# Changing a minibinder against a DUF2267 domain-containing protein

The target is a DUF2267 domain-containing protein from the Terrabacteria group.

Target sequence (possibly one domain of the protein): MTDGTVGEVLARALDAYEDLGSLGEEVEDEWTYVTDLQSTWRERFDEVVAGRGAEPVDPRAAAAVALAIAEIGRIEDPHRAIDWLSTFPQVVLLAVGEAE

Starting binder: SEKVDAKLIKILQLLLSYRRDPPKEVREEIIKISNEAIEILDEEEDEEEDKKKKEKLKKVLKELIEELKNNPEPSFEFLKAFLKAYINA

Predicted starting complex, target first:
């Protein structure tokens, strides 16, 4: 169980999201979509880290994010990666109290 | 309680694993675990404030059960509602 800060949790989530995007880029004709989404969500994560990064994270939030990271880490199909590109960051931000 | 938390984590894992088009067996498993969580919540003796949190969590679980019975693919809105209930319980 990881008890950390919002910044640490978001950094781990962003690393996983970058891997998810790399897999999604393998889908023909989706490269621009993937790149645009990653850029948008990275900026959002960076904003939250700048404002709240030092805040201690709720253990349930940390558990939810860790679970989400593990689940997207098992994705091998680029089309499933595309399906998760907008869902994963929303789950992470909602878990840390930054609902969209 | 720890028993309820373990069931909620398993539900979340299944919802995240099968964001789209969960197999019939997975939908039935989520329904089963949700009913088990509701049963445990009904059996626990609690202070008045805890009762309100439990009723909110039970409501979300009942809504999830009904959604999965009627729709093979739960909407992202239900995943978000479940996650909020889990975080705030």

All structures and binding outcomes here are computer predictions, not measurements.

## 1. F76L

Q: Binder Phe76, in helix 4, rests against the target's Thr87, Gln90 and Val91. What happens when F76L replaces its ring with a smaller hydrophobic group?

A: The change is predicted to be neutral, so the starting design remains the incumbent, the best so far. Leu76 reaches only Thr87, while binder Lys80 gains a hydrogen bond to target Gln90, which may offset the lost packing.

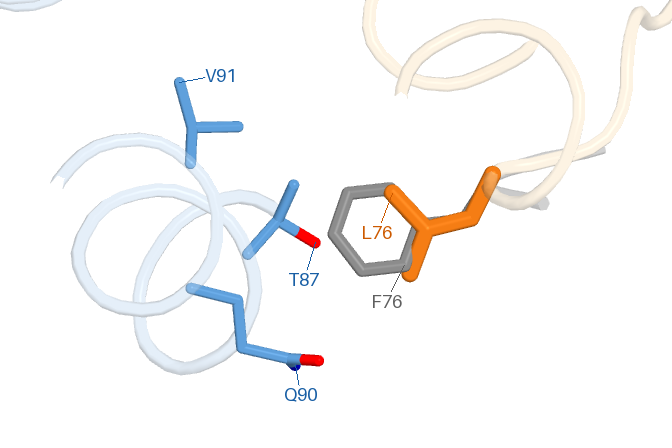
F76L, with the old side chain in gray, the new one in orange and target Thr87, Gln90 and Val91 in blue. The close-ups each come from a single predicted structure, whose polar contacts are dashed; only those that persist from model to model count as bonds in the text.

## 2. R19F

Q: Binder Arg19, in a loop, lies against target Trp84 and Thr87 and hydrogen-bonds to the latter. How does R19F, with an uncharged ring, compare?

A: Predicted affinity is about the same, and the incumbent stays. Phe19 touches only Trp84, and binder Arg20 leaves target Asp83. Contact between aromatic rings may make up for what is lost.

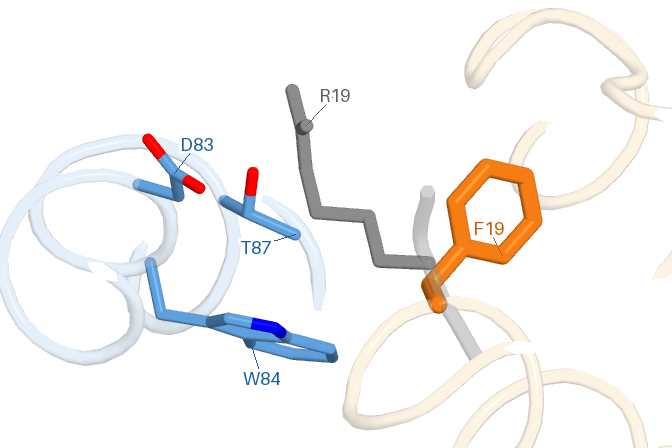
R19F beside target Asp83, Trp84 and Thr87.

## 3. R19K

Q: R19K keeps the positive charge where binder Arg19 meets target Trp84 and Thr87. Does trading a guanidinium group for an amine matter?

A: This too is predicted to be neutral and is not kept. Lys19 preserves arginine's contacts and hydrogen-bonds to the backbone of target Asp83, so it seems an adequate substitute here. Elsewhere, binder Arg20 leaves Asp83, and the backbone of binder Tyr86 loses its hydrogen bond to target Arg60.

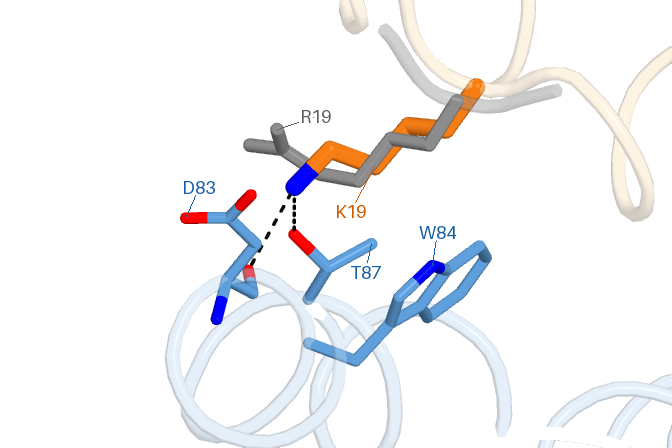
R19K with target Asp83, Trp84 and Thr87.

## 4. L16D

Q: Binder Leu16, in helix 1, nestles among target Leu67, Ala68, Glu71, Trp84 and Val91. What follows when L16D puts a short acid there?

A: The mutant is predicted to bind far worse and is dropped. It has no reliable placement on the target, so its contacts are unknown. Burying a carboxylate in a mostly hydrophobic pocket, next to Glu71, is probably costly.

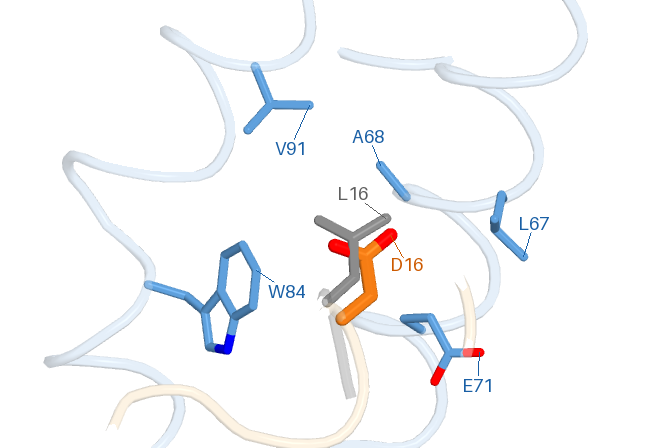
L16D overlaid on the incumbent's pose, among target Leu67, Ala68, Glu71, Trp84 and Val91.

## 5. L16A

Q: L16A leaves a methyl group in the same target pocket, between Leu67, Trp84 and their neighbours. How does a small nonpolar residue fare?

A: The predicted loss is again large, with no dependable bound arrangement, and Leu16 stays. Since alanine brings no charge, these mutants together suggest that the pocket needs leucine's hydrophobic bulk.

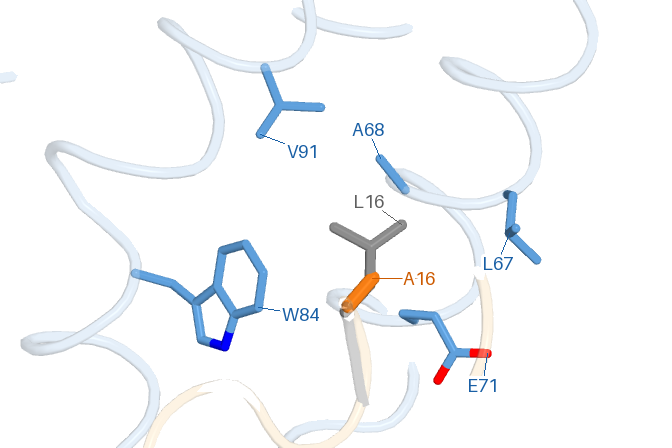
L16A overlaid on the incumbent's pose, with target Leu67, Ala68, Glu71, Trp84 and Val91.

## 6. Q13L

Q: Binder Gln13, in helix 1, leans on target Leu67. What does making it hydrophobic with Q13L do?

A: It is predicted to weaken binding and is set aside. Leu13 meets target Ala68 and Glu71 instead. Binder Leu16, Ser17 and Tyr18 pick up target Thr87, Trp84 and Arg80, respectively, but binder Leu12 loses target Ala64 and Leu67, and Leu16 also loses Leu67. The helix appears to shift, giving up packing that the new contacts do not repay.

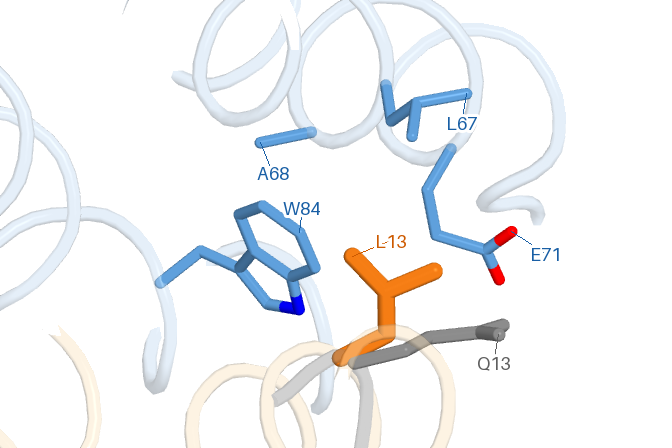
Q13L, with the old binder overlaid on the new pose, near target Leu67, Ala68, Glu71 and Trp84.

## 7. R20S

Q: The binder's loop residue Arg20 touches target Asp83. What if R20S removes its length and charge?

A: Predicted binding is essentially unchanged, and the incumbent stands. Ser20 makes no lasting contact with the target, but binder Arg19 now reaches Asp83, perhaps covering for its neighbour.

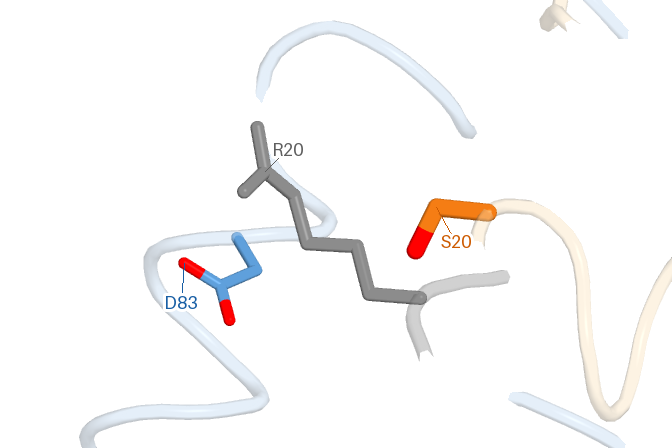
R20S near target Asp83.

## 8. Y86E

Q: Binder Tyr86, in helix 4, lies against target Arg60 and hydrogen-bonds to it through its own backbone. How does Y86E, placing an acid by that arginine, turn out?

A: It is predicted to be strongly deleterious and is discarded. No trustworthy bound structure emerges. Opposite charges can attract, but here that apparently cannot replace a broad ring against the arginine.

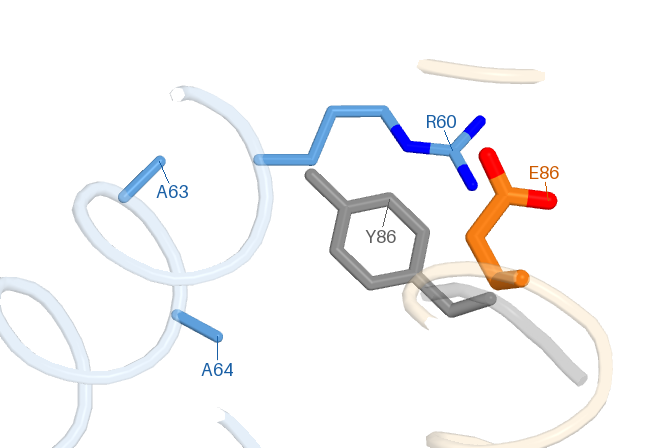
Y86E with target Arg60, Ala63 and Ala64.

## 9. L83P

Q: Binder Leu83, in helix 4, contacts target Val91 and Leu94. What is the effect of L83P?

A: Predicted affinity is far lower, with no settled position on the target, so Leu83 remains. Proline lacks the backbone NH that helical hydrogen bonding uses, and it offers less hydrophobic surface. Either could be responsible, and this mutant cannot separate them.

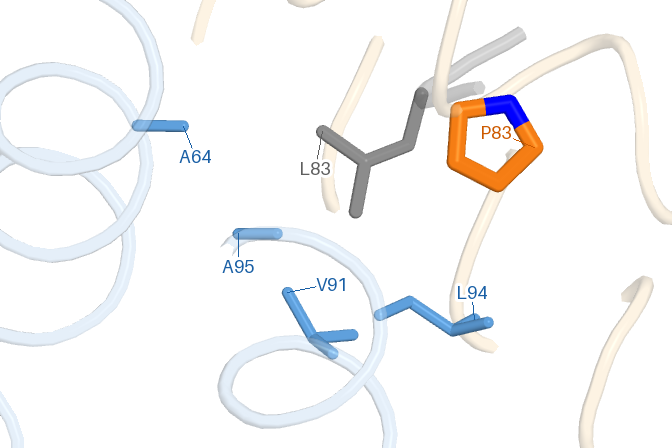
L83P among target Ala64, Val91, Leu94 and Ala95.

## 10. S17A

Q: Binder Ser17, in helix 1, hydrogen-bonds to target Glu71. What happens when S17A removes its hydroxyl?

A: The change is predicted to be beneficial, and this mutant becomes the incumbent. Ala17 only grazes Glu71. Binder Arg19 gains a salt bridge with target Asp83, while binder Tyr86 loses its backbone hydrogen bond to target Arg60. Alanine favors helices more than serine does, so it may steady helix 1 and help position the loop that follows.

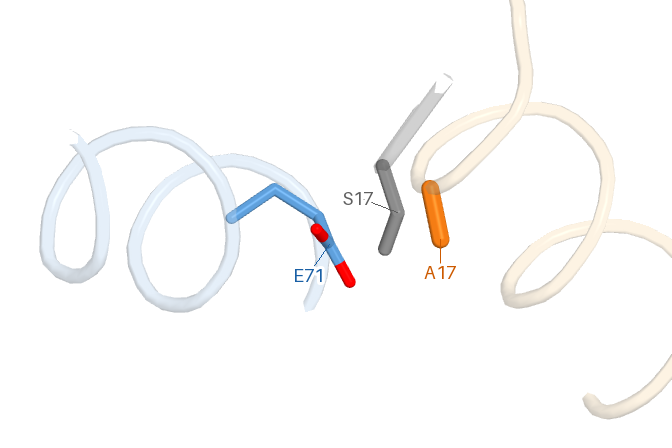
S17A beside target Glu71.

## 11. A17N

Q: The binder's new Ala17 hardly reaches target Glu71. How does A17N, with a longer, polar side chain, compare?

A: It is predicted to bind worse, so Ala17 stays. Asn17 does contact Glu71, binder Leu83 adds target Ala95, and binder Tyr86 regains its hydrogen bond to target Arg60. These added contacts do not explain the loss, but asparagine's low helix propensity might.

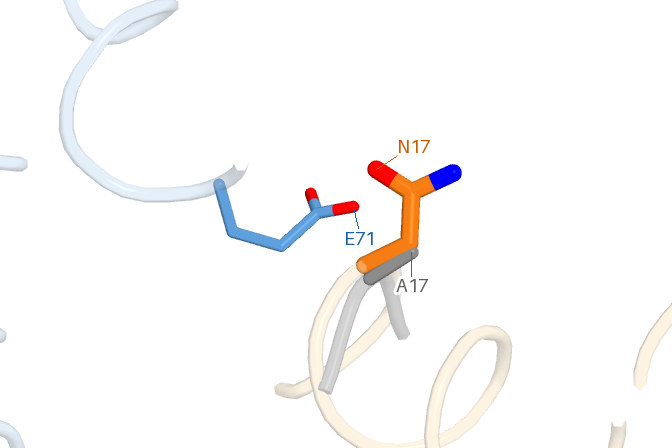
A17N next to target Glu71.

## 12. R19W

Q: Binder Arg19 now forms a salt bridge with target Asp83, hydrogen-bonds to that residue's backbone and rests on target Trp84 and Thr87. What does R19W do?

A: The predicted effect is neutral, and arginine is retained. Trp19 gives up Asp83 but still covers Trp84 and Thr87, where its large ring may compensate. Binder Leu83 also gains target Ala95, and binder Gln13 leaves target Leu67.

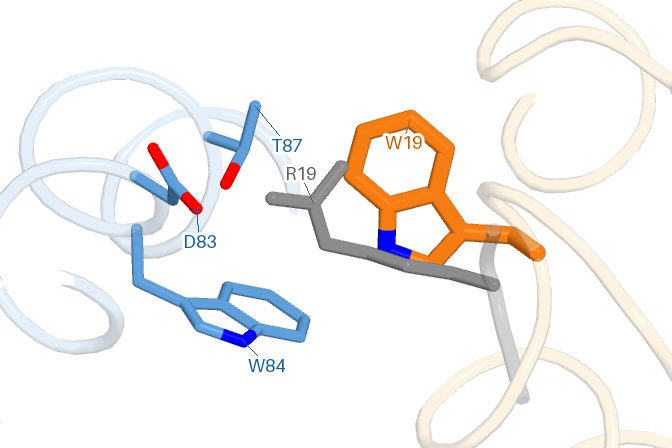
R19W with target Asp83, Trp84 and Thr87.

## 13. A17K

Q: A17K puts a long, positive side chain where binder Ala17 just brushes target Glu71. What is the result?

A: There is no clear predicted gain or loss, and the incumbent holds. Lys17 lies against Glu71 without a modelled salt bridge. Lysine and alanine both suit helices better than serine and asparagine, suggesting that helix preference matters more here than touching Glu71.

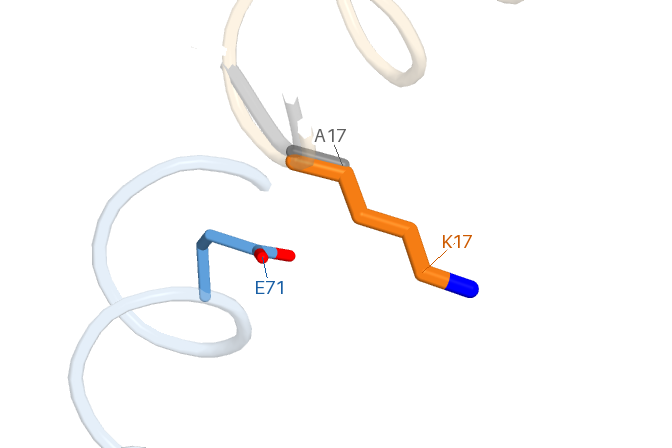
A17K alongside target Glu71.

## 14. Y86D

Q: Binder Tyr86 still rests against target Arg60, now without the hydrogen bond. How does the short acid of Y86D fare?

A: It is predicted to weaken binding greatly and is not kept. The mutant cannot be placed on the target with any certainty. As with glutamate, a negative charge seems a poor substitute for the ring.

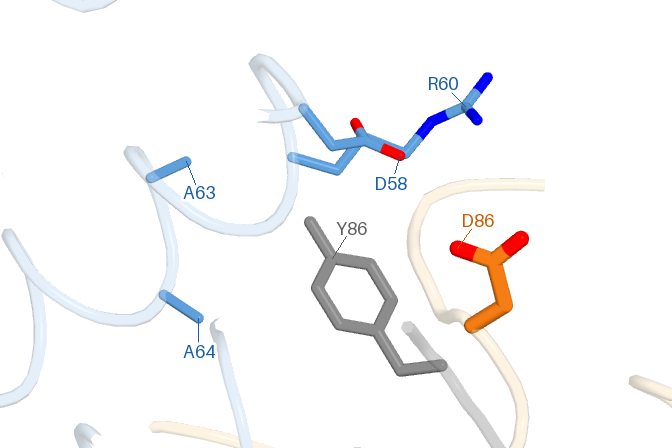
Y86D near target Asp58, Arg60, Ala63 and Ala64.

## 15. R19F with Ala17

Q: With Ala17 in place, binder Arg19 engages target Asp83 as well as Trp84 and Thr87. What does R19F do in this setting?

A: This time it is predicted to be deleterious, and Arg19 stays. Phe19 touches only Trp84, though binder Leu83 gains target Ala95. A change that was neutral earlier probably costs more now because arginine has a salt bridge to lose.

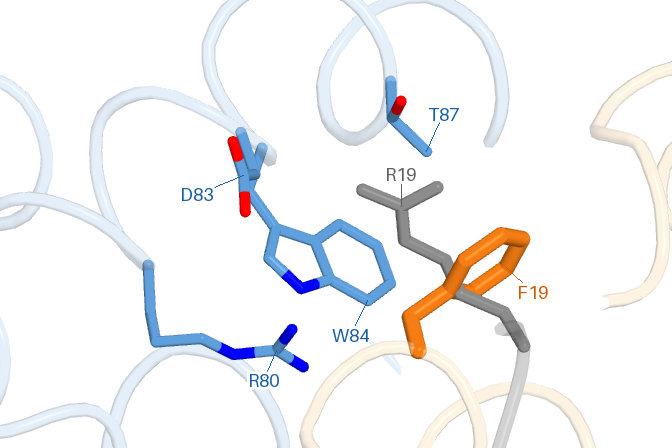
R19F among target Arg80, Asp83, Trp84 and Thr87.

## 16. Y86K

Q: Y86K replaces the binder's tyrosine against target Arg60 with a flexible, positive side chain. What follows?

A: The result is a large predicted loss with no credible bound pose, and the incumbent stands. Repulsion from Arg60 may contribute, but acids also fare badly, so the missing ring is the likelier common cause.

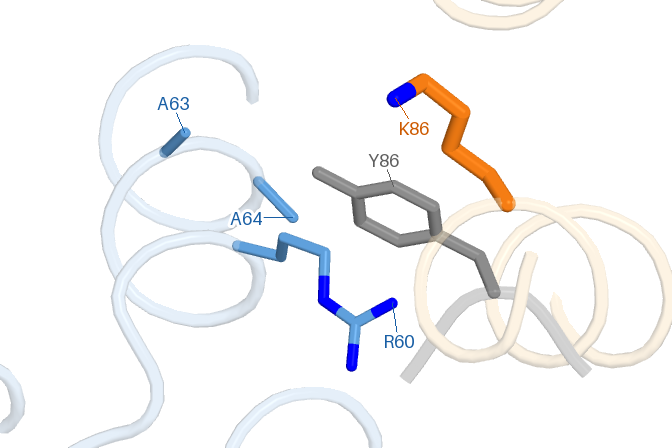
Y86K beside target Arg60, Ala63 and Ala64.

## 17. R19A

Q: What happens when R19A trims binder Arg19, which spans target Asp83, Trp84 and Thr87, to a methyl group?

A: Predicted affinity is lower, and the mutant is dropped. Ala19 retains only Trp84, while binder Leu83 again picks up target Ala95. Alanine has neither arginine's charge nor tryptophan's breadth, which plausibly accounts for the loss.

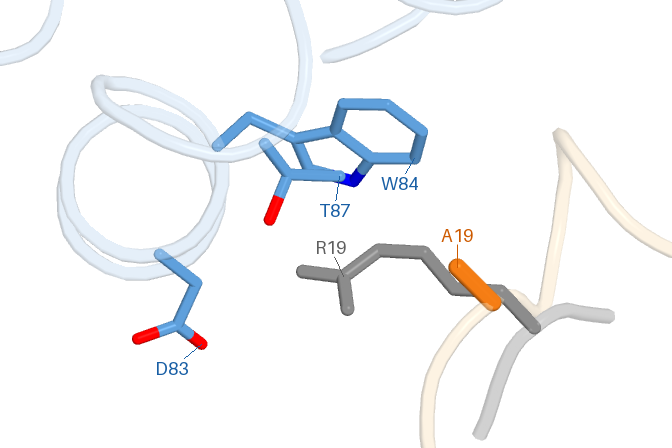
R19A with target Asp83, Trp84 and Thr87.

## 18. Y86W

Q: Y86W exchanges the phenol of binder Tyr86, lying against target Arg60, for a larger indole. How does it compare?

A: It is predicted to strengthen binding and joins S17A in the incumbent. Trp86 sits against Arg60, and the backbones of binder Trp86 and Ile87 both hydrogen-bond to that arginine. Binder Asn88 gains a hydrogen bond to the backbone of target Leu94. Meanwhile, binder Asp5 trades its salt bridge with Arg60 for simple contact, and binder Phe76 loses target Val91. The wider ring may hold Arg60 better, perhaps by cation–π attraction, and settle the end of helix 4.

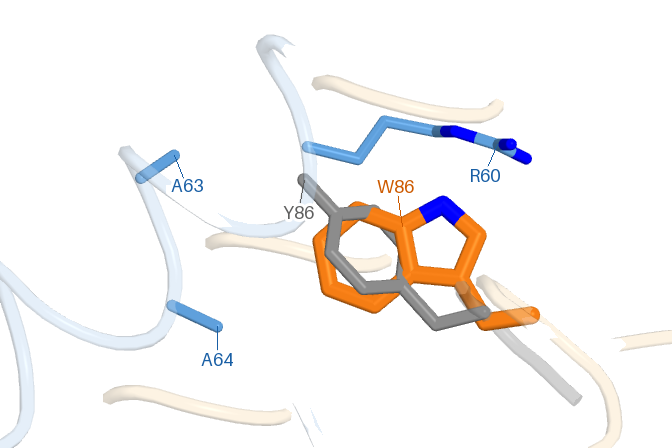
Y86W with target Arg60, Ala63 and Ala64.

## 19. R19K with Ala17 and Trp86

Q: Binder Arg19 holds target Asp83 by a salt bridge and a hydrogen bond to its backbone, touches target Trp84 and Thr87, and hydrogen-bonds to Thr87. What does R19K do here?

A: The mutant is predicted to bind worse, so arginine stays. Lys19 still touches Trp84 and Thr87 but makes none of the polar bonds. Lysine sufficed in the starting design, but this fuller network seems to depend on more than charge, probably on the guanidinium group's reach and shape.

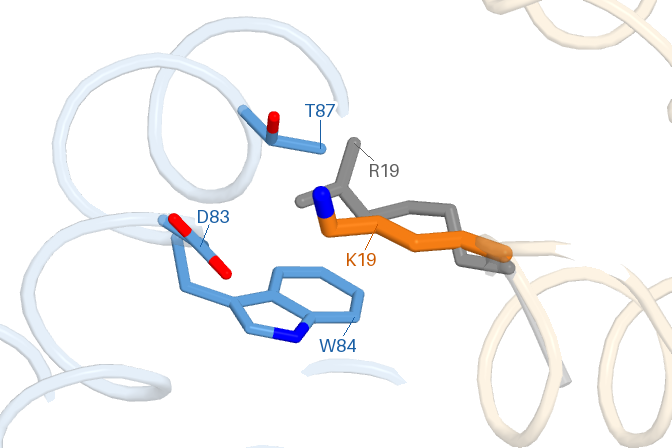
R19K near target Asp83, Trp84 and Thr87.

## The resulting design

The best design overall carries S17A and Y86W and is predicted, with a confidently modelled interface, to bind far better than the start.

Final binder: SEKVDAKLIKILQLLLAYRRDPPKEVREEIIKISNEAIEILDEEEDEEEDKKKKEKLKKVLKELIEELKNNPEPSFEFLKAFLKAWINA

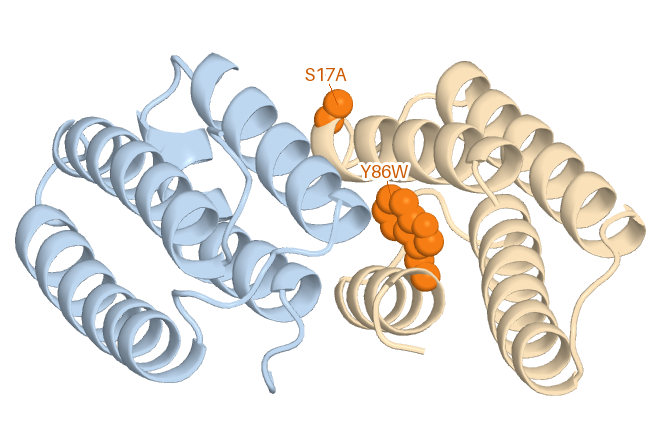
The whole final complex, with the target in pale blue, the binder in pale orange and the changed side chains, Ala17 and Trp86, as orange spheres.

## What this target wants from a binder

The predictions favor hydrophobic bulk at binder position 16, where leucine fits against target Leu67, Ala68 and Trp84, and an aromatic ring at position 86 against target Arg60, with tryptophan ahead of tyrosine. They also favor keeping Leu83 in an unbroken helix 4, next to target Val91. Binder Leu12 and Ile87 add hydrophobic contacts, though no mutant tests them.

At binder position 17, the predictions favor a helix-forming residue, alanine or lysine, over serine or asparagine. At position 19 they favor arginine once it pairs with target Asp83, and only tryptophan matches it among the replacements tried in that setting. Positions 20 and 76 look more tolerant, though the evidence is limited to R20S and F76L.

The largest predicted losses, and so the main things to avoid, come from alanine or aspartate at binder position 16, a charged residue in place of the ring at 86, and proline at 83. Leucine at 13 is also disfavored, apparently because it draws helix 1 away from target Leu67.